# Substitutions in a nanobody against L-dopachrome isomerase

The starting design is a 120-residue nanobody modelled against a mostly helical surface of L-dopachrome isomerase from Spiruromorpha. Every structure and binding outcome here comes from computation, not experiment.

Target sequence: MPLITLASNVLASGFPTDFSVQFTKLMAELLGKPISRITLLVTPSAQLSRGATQDPTCLIVIKSIGSFSADKNIKYSGSISEFIKKTLNIDPAYCIIHFLDLNPEDIGCNGTTMKELMKK

Starting design: EVQLVESGGGVVQPGRSLRLSCAASGFDFVFGFLHWVRQAPGKGLEWIGNILYAGITDYNPSLKSLVTISRDDSTNTLYLQMNSLRAEDTAIYYCARPAMTHENLNFPYWGKGTLVTVSS

Structure prediction before any mutation:
Amino acid sequence: MPLITLASNVLASGFPTDFSVQFTKLMAELLGKPISRITLLVTPSAQLSRGATQDPTCLIVIKSIGSFSADKNIKYSGSISEFIKKTLNIDPAYCIIHFLDLNPEDIGCNGTTMKELMKK
Amino acid sequence: EVQLVESGGGVVQPGRSLRLSCAASGFDFVFGFLHWVRQAPGKGLEWIGNILYAGITDYNPSLKSLVTISRDDSTNTLYLQMNSLRAEDTAIYYCARPAMTHENLNFPYWGKGTLVTVSS
């Protein structure tokens, strides 16, 4: 159950119309998860800065169960940064990603937890 | 339906090079996380490497100097270039697509394979 947020100071008009669909496809492939299990929140036109500048920037938080390791995260960061550069024209140095491993008991879905849903 | 069709196998002399192809369909190839795997006669599966979005690759350390994985997004084709072939490189070569992010070889989508025979 990947839970992903992306915030950027790039204006909404600077986002491709299909950005959320395309980014979801990338994340599904990278994490090895079905598209249907991915929840993505995109916040364009955010008041976001890096190094006290207004340079084009994005901040991505990727929460997932059992998807992360030091070696995998290097590859994820590479692929995501190239996608963001291509679609939003953001320099990889300004594509900041936080990988968070989740416990299934800490995720609510369908009136219960993912731990309970995964038992079935 | 995901379909993966390998080609380019055959009989080749030791020391020669060979390029294998994998024609892919049934998924968005541009974002595809794709692998090459081989199986020598009487042996288990051996992972060769993978390729993900933007051409980022990872290789089996024992094969890294002998192989190159690439992709052509305009033809939905995955490639494996093998150099300085040896008799021990005789195997059925498969392209595969993962369903999970585990490091083991759990790939629900496999091609039929292409046989490479290295013989003088």

Numbering runs sequentially along each chain, without an antibody scheme. In the binder's CDR1, D28 forms a salt bridge with target K25, while F31 rests against target Q22, K25, L26 and F83. CDR2 lies mainly along the target helix spanning K75 to F83. In CDR3, R97 pairs with target E29 and T101 touches target L31.

Each variant is compared with the parent sequence, the best design up to that point.

## A99N

Binder A99, in CDR3, grazes target G32 and K33. What is the expected affinity change for A99N?

Prediction: A decrease. No reliable pose emerges, and alanine's faint contacts do not explain the loss.

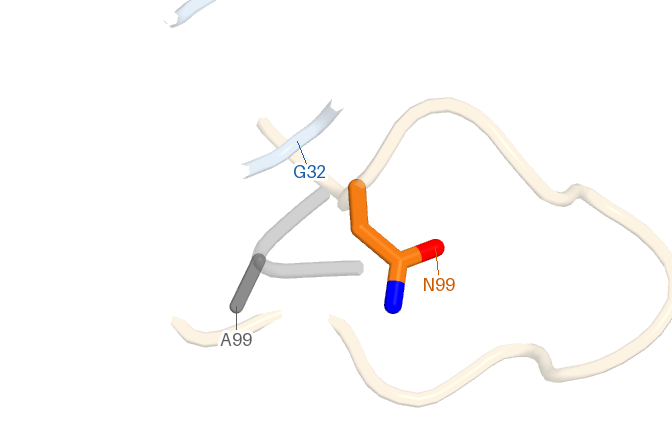
A99N beside target G32, with the old side chain gray, the new one orange and the target blue. Here and below, any dashes link polar atoms that lie close in one sampled model; the description keeps to bonds found in a majority of the models.

## I56T

Binder I56, in CDR2, lies against target G78 and S79. Does I56T improve complementarity at the interface?

Prediction: No, binding worsens greatly. The binder's placement becomes uncertain. Smaller, more polar threonine probably covers this flat stretch of helix poorly.

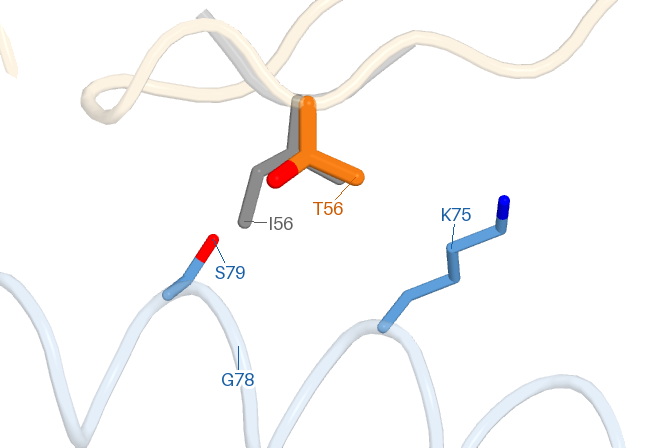
I56T overlaid on the parent pose, with target K75, G78 and S79.

## Y53R

Binder Y53, in CDR2, contacts target L26, S79, E82 and F83, with a backbone hydrogen bond to S79. Suppose Y53R were present. Would this be a poorer binder?

Prediction: Yes, a far poorer one. The model finds no convincing arrangement. Arginine could pair with E82, but its charge likely suits L26 and F83 badly.

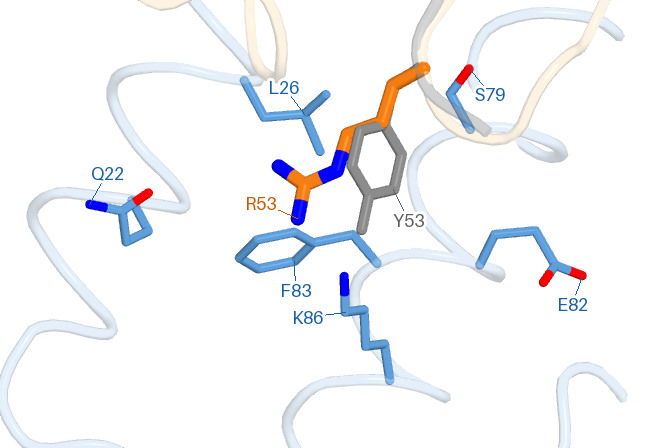
Y53R overlaid on the parent pose, with target L26, S79, E82 and F83.

## D58Q

Binder D58, in CDR2, leans on target K75. Will D58Q let the binder engage the target more strongly?

Prediction: No, much less strongly. There is no dependable pose. Neutral glutamine may forfeit an attraction to the positive lysine.

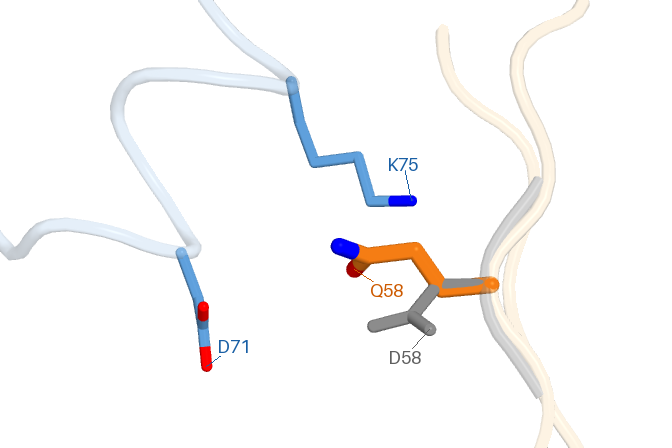
D58Q overlaid on the parent pose, with target D71 and K75.

## Y53L

Leucine replaces the binder ring that meets target L26, S79, E82 and F83. Does Y53L make the association less stable?

Prediction: Yes, far less stable. No clear binding mode remains, suggesting that hydrophobicity alone cannot replace tyrosine's shape.

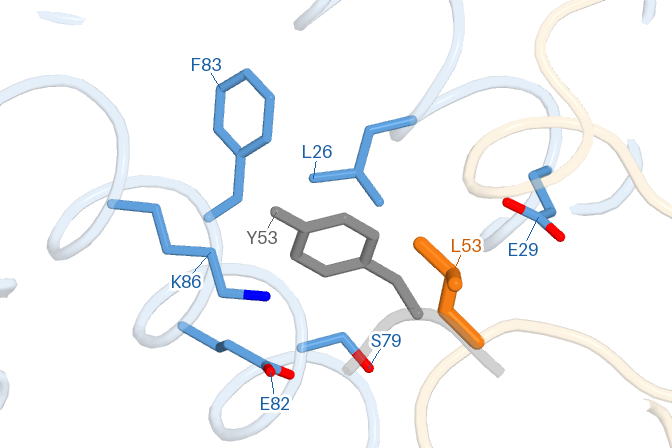
Y53L with target L26, S79, E82 and F83.

## F33V

Binder F33, in CDR1, touches target E29 and makes a backbone hydrogen bond to it. What affinity change is expected for F33V?

Prediction: A large increase. Valine keeps both interactions and adds target L30, while binder M100 gains target P34. The compact side chain may let the loops settle closer. F33V joins the parent sequence.

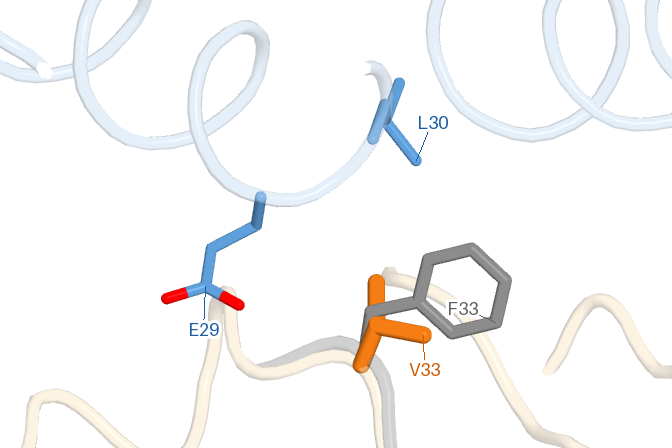
F33V with target E29 and L30.

## M100L

Binder M100, in CDR3, lies across target A28, G32, K33 and P34. Does M100L improve the fit?

Prediction: No, binding is essentially unchanged. Leucine touches target E29 and G32, apparently an adequate alternative. The parent sequence keeps methionine.

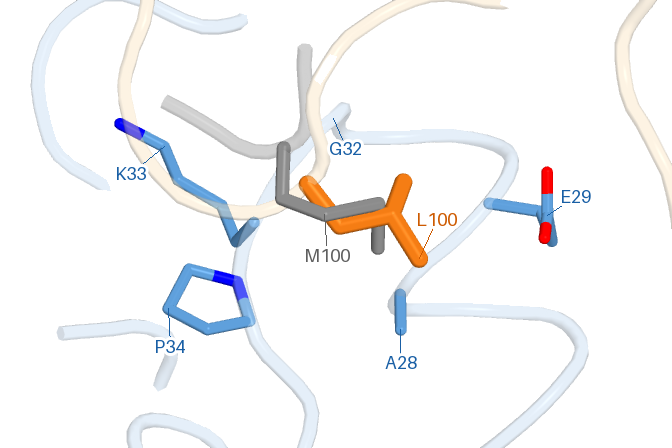
M100L with target A28, E29, G32, K33 and P34.

## Y53N

Binder Y53 now rests on target L26, E82 and F83, keeping its hydrogen bond to S79. Suppose Y53N were present. Would binding suffer?

Prediction: Yes, severely. The variant cannot be placed reliably. Asparagine is probably too short and polar to cover L26 and F83.

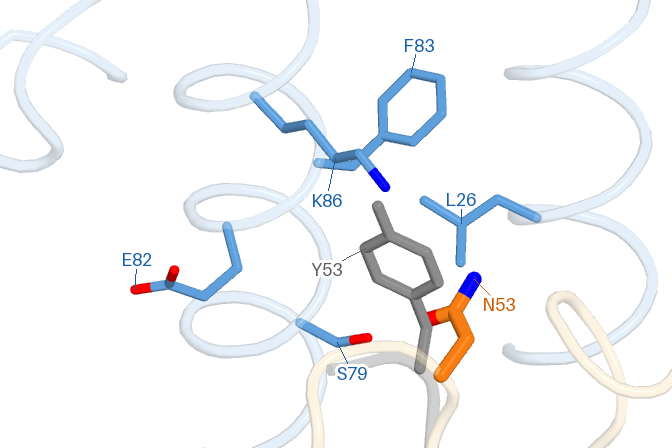
Y53N overlaid on the parent pose, with target L26, S79, E82 and F83.

## A54R/M100L

Binder A54, in CDR2, touches target E82, and binder M100 meets target A28 and G32 to P34. Will A54R/M100L strengthen engagement?

Prediction: No, it becomes much weaker. The pose is uncertain. Since M100L alone changes little, suspicion falls on arginine, whose bulk may outweigh any attraction to E82, though A54R is not tested separately.

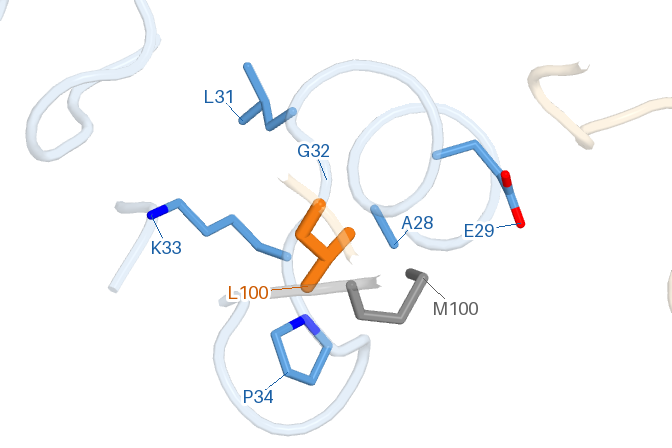
M100L from A54R/M100L overlaid on the parent pose, with target A28, G32, K33 and P34.

## A99V

Binder A99 now only brushes target G32. Does A99V destabilize the association?

Prediction: No, stability is about the same. Valine makes no consistent target contact, so its extra carbons seem to add little. Alanine stays.

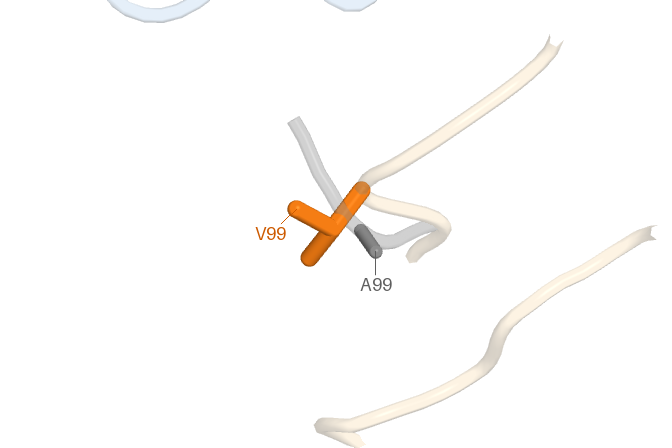
A99V, with no target residue close enough to draw.

## L52S

Binder L52, in CDR2, sits against target L30, K75 and S79. What is the expected affinity change for L52S?

Prediction: A large decrease. No trustworthy pose results. Small, polar serine likely leaves a gap where leucine bridges two target helices.

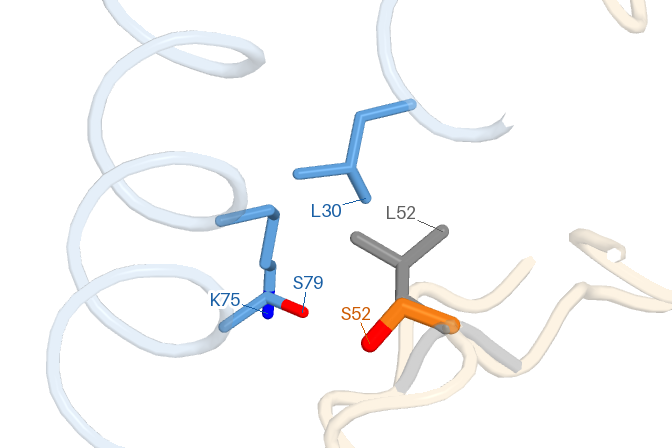
L52S overlaid on the parent pose, with target L30, K75 and S79.

## G32N/Y53F

Binder G32, in CDR1, skims target E29, while binder Y53 engages target L26, S79, E82 and F83. Does G32N/Y53F improve complementarity?

Prediction: No, binding worsens sharply. The complex is poorly defined. Crowding at binder position 32 or loss of the tyrosine hydroxyl could be responsible; this variant cannot separate them.

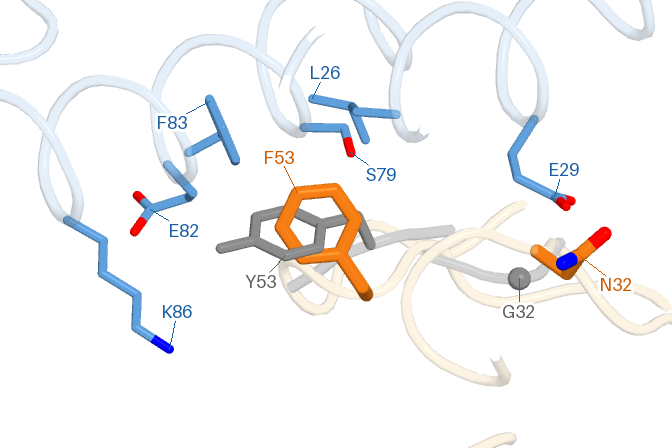
G32N/Y53F overlaid on the parent pose, with target L26, E29, S79, E82 and F83.

## P98G

Binder P98, in CDR3, has no lasting contact with the target. Suppose P98G were present. Would this be a poorer binder?

Prediction: No, a better one. Glycine makes no lasting contact either, but the pose shifts. Binder M100 leaves target K33 and P34 for K72, K75 and Y76, and binder V33 loses its backbone hydrogen bond to target E29. Removing proline's rigid ring plausibly frees CDR3 to reach this helix. P98G is carried forward.

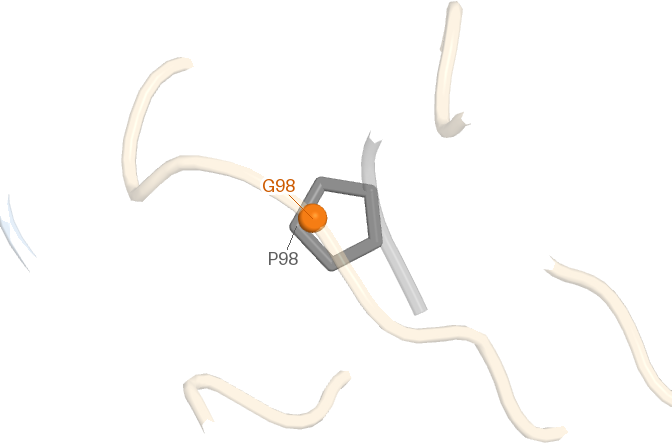
P98G, with no target residue near enough to show.

## Y53W

Binder Y53 still contacts target L26, E82 and F83 and hydrogen-bonds to S79. Will Y53W let the binder engage more strongly?

Prediction: No, far less strongly. Tryptophan touches target L26, S79, F83 and K86 but lacks the hydrogen bond. Binder L52 loses target L30 and S79, and binder I56 loses target K75. The larger ring may pry CDR2 away.

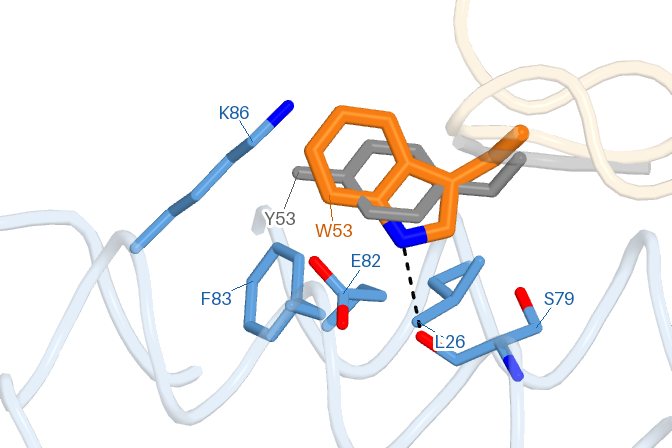
Y53W with target L26, S79, E82, F83 and K86.

## G32Y/M100Y

Binder G32 grazes target E29, and binder M100 rests on target K72, K75 and Y76. Does G32Y/M100Y make the association less stable?

Prediction: Yes, much less stable. Y32 contacts target E29. Y100 keeps methionine's partners and adds target L30 and a main-chain hydrogen bond with E29, while binder T101 gains target L31. However, binder F31, V33 and L52 lose target L26, L30 and K75, respectively. Either ring, or both, may displace these neighbours.

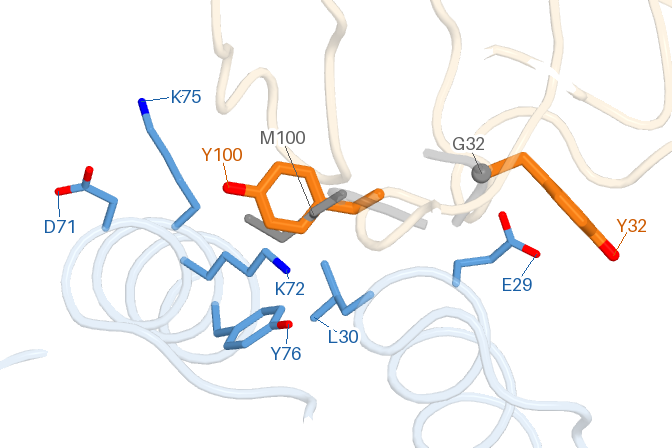
G32Y/M100Y with target E29, L30, K72, K75 and Y76.

## A99G/M100V

Binder A99 lightly touches target E29, L31 and G32, and binder M100 meets target K72, K75 and Y76. What affinity change is expected for A99G/M100V?

Prediction: An increase. G99 only brushes target E29 to G32. V100 sits against target L30, K72 and Y76, and its backbone hydrogen-bonds to that of L30, although binder I56 loses target K75. A slimmer loop may nestle closer, but neither substitution can be credited alone. Both are kept.

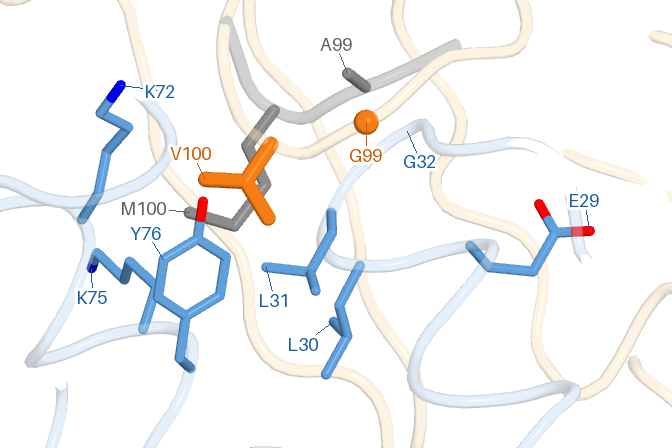
A99G/M100V with target L30, G32, K72, K75 and Y76.

## The resulting design

The best design overall carries F33V/P98G/A99G/M100V. It has a confidently modelled interface and is predicted to bind far better than the start.

Final sequence: EVQLVESGGGVVQPGRSLRLSCAASGFDFVFGVLHWVRQAPGKGLEWIGNILYAGITDYNPSLKSLVTISRDDSTNTLYLQMNSLRAEDTAIYYCARGGVTHENLNFPYWGKGTLVTVSS

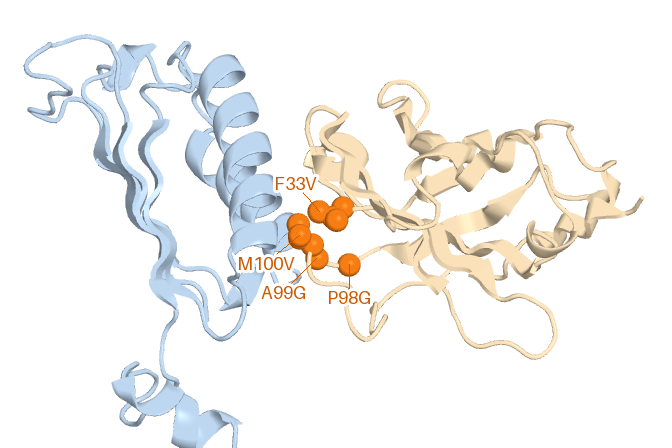
The final complex, with the target pale blue, the binder pale orange and side chains that differ from the start as orange spheres.

## What this target wants from a binder

In CDR2, the predictions favor hydrophobic L52 and I56 around target S79, tyrosine at 53 against target L26 and F83, and acidic D58 beside target K75. Position 54 probably needs to stay small. Binder F31 adds aromatic packing, while D28 and R97 supply charges opposite target K25 and E29.

They also favor compact valines at binder positions 33 and 100, both against target L30, with glycines at 98 and 99 that may help CDR3 reach target K72 and Y76.

They argue against small polar residues at binder positions 52 and 56, replacing Y53, glutamine at 58 and asparagine at 99. Enlarging binder G32 is suspect too, though it is tested only alongside other substitutions. Here, bulk that adds local contacts can cost the packing of neighbouring residues.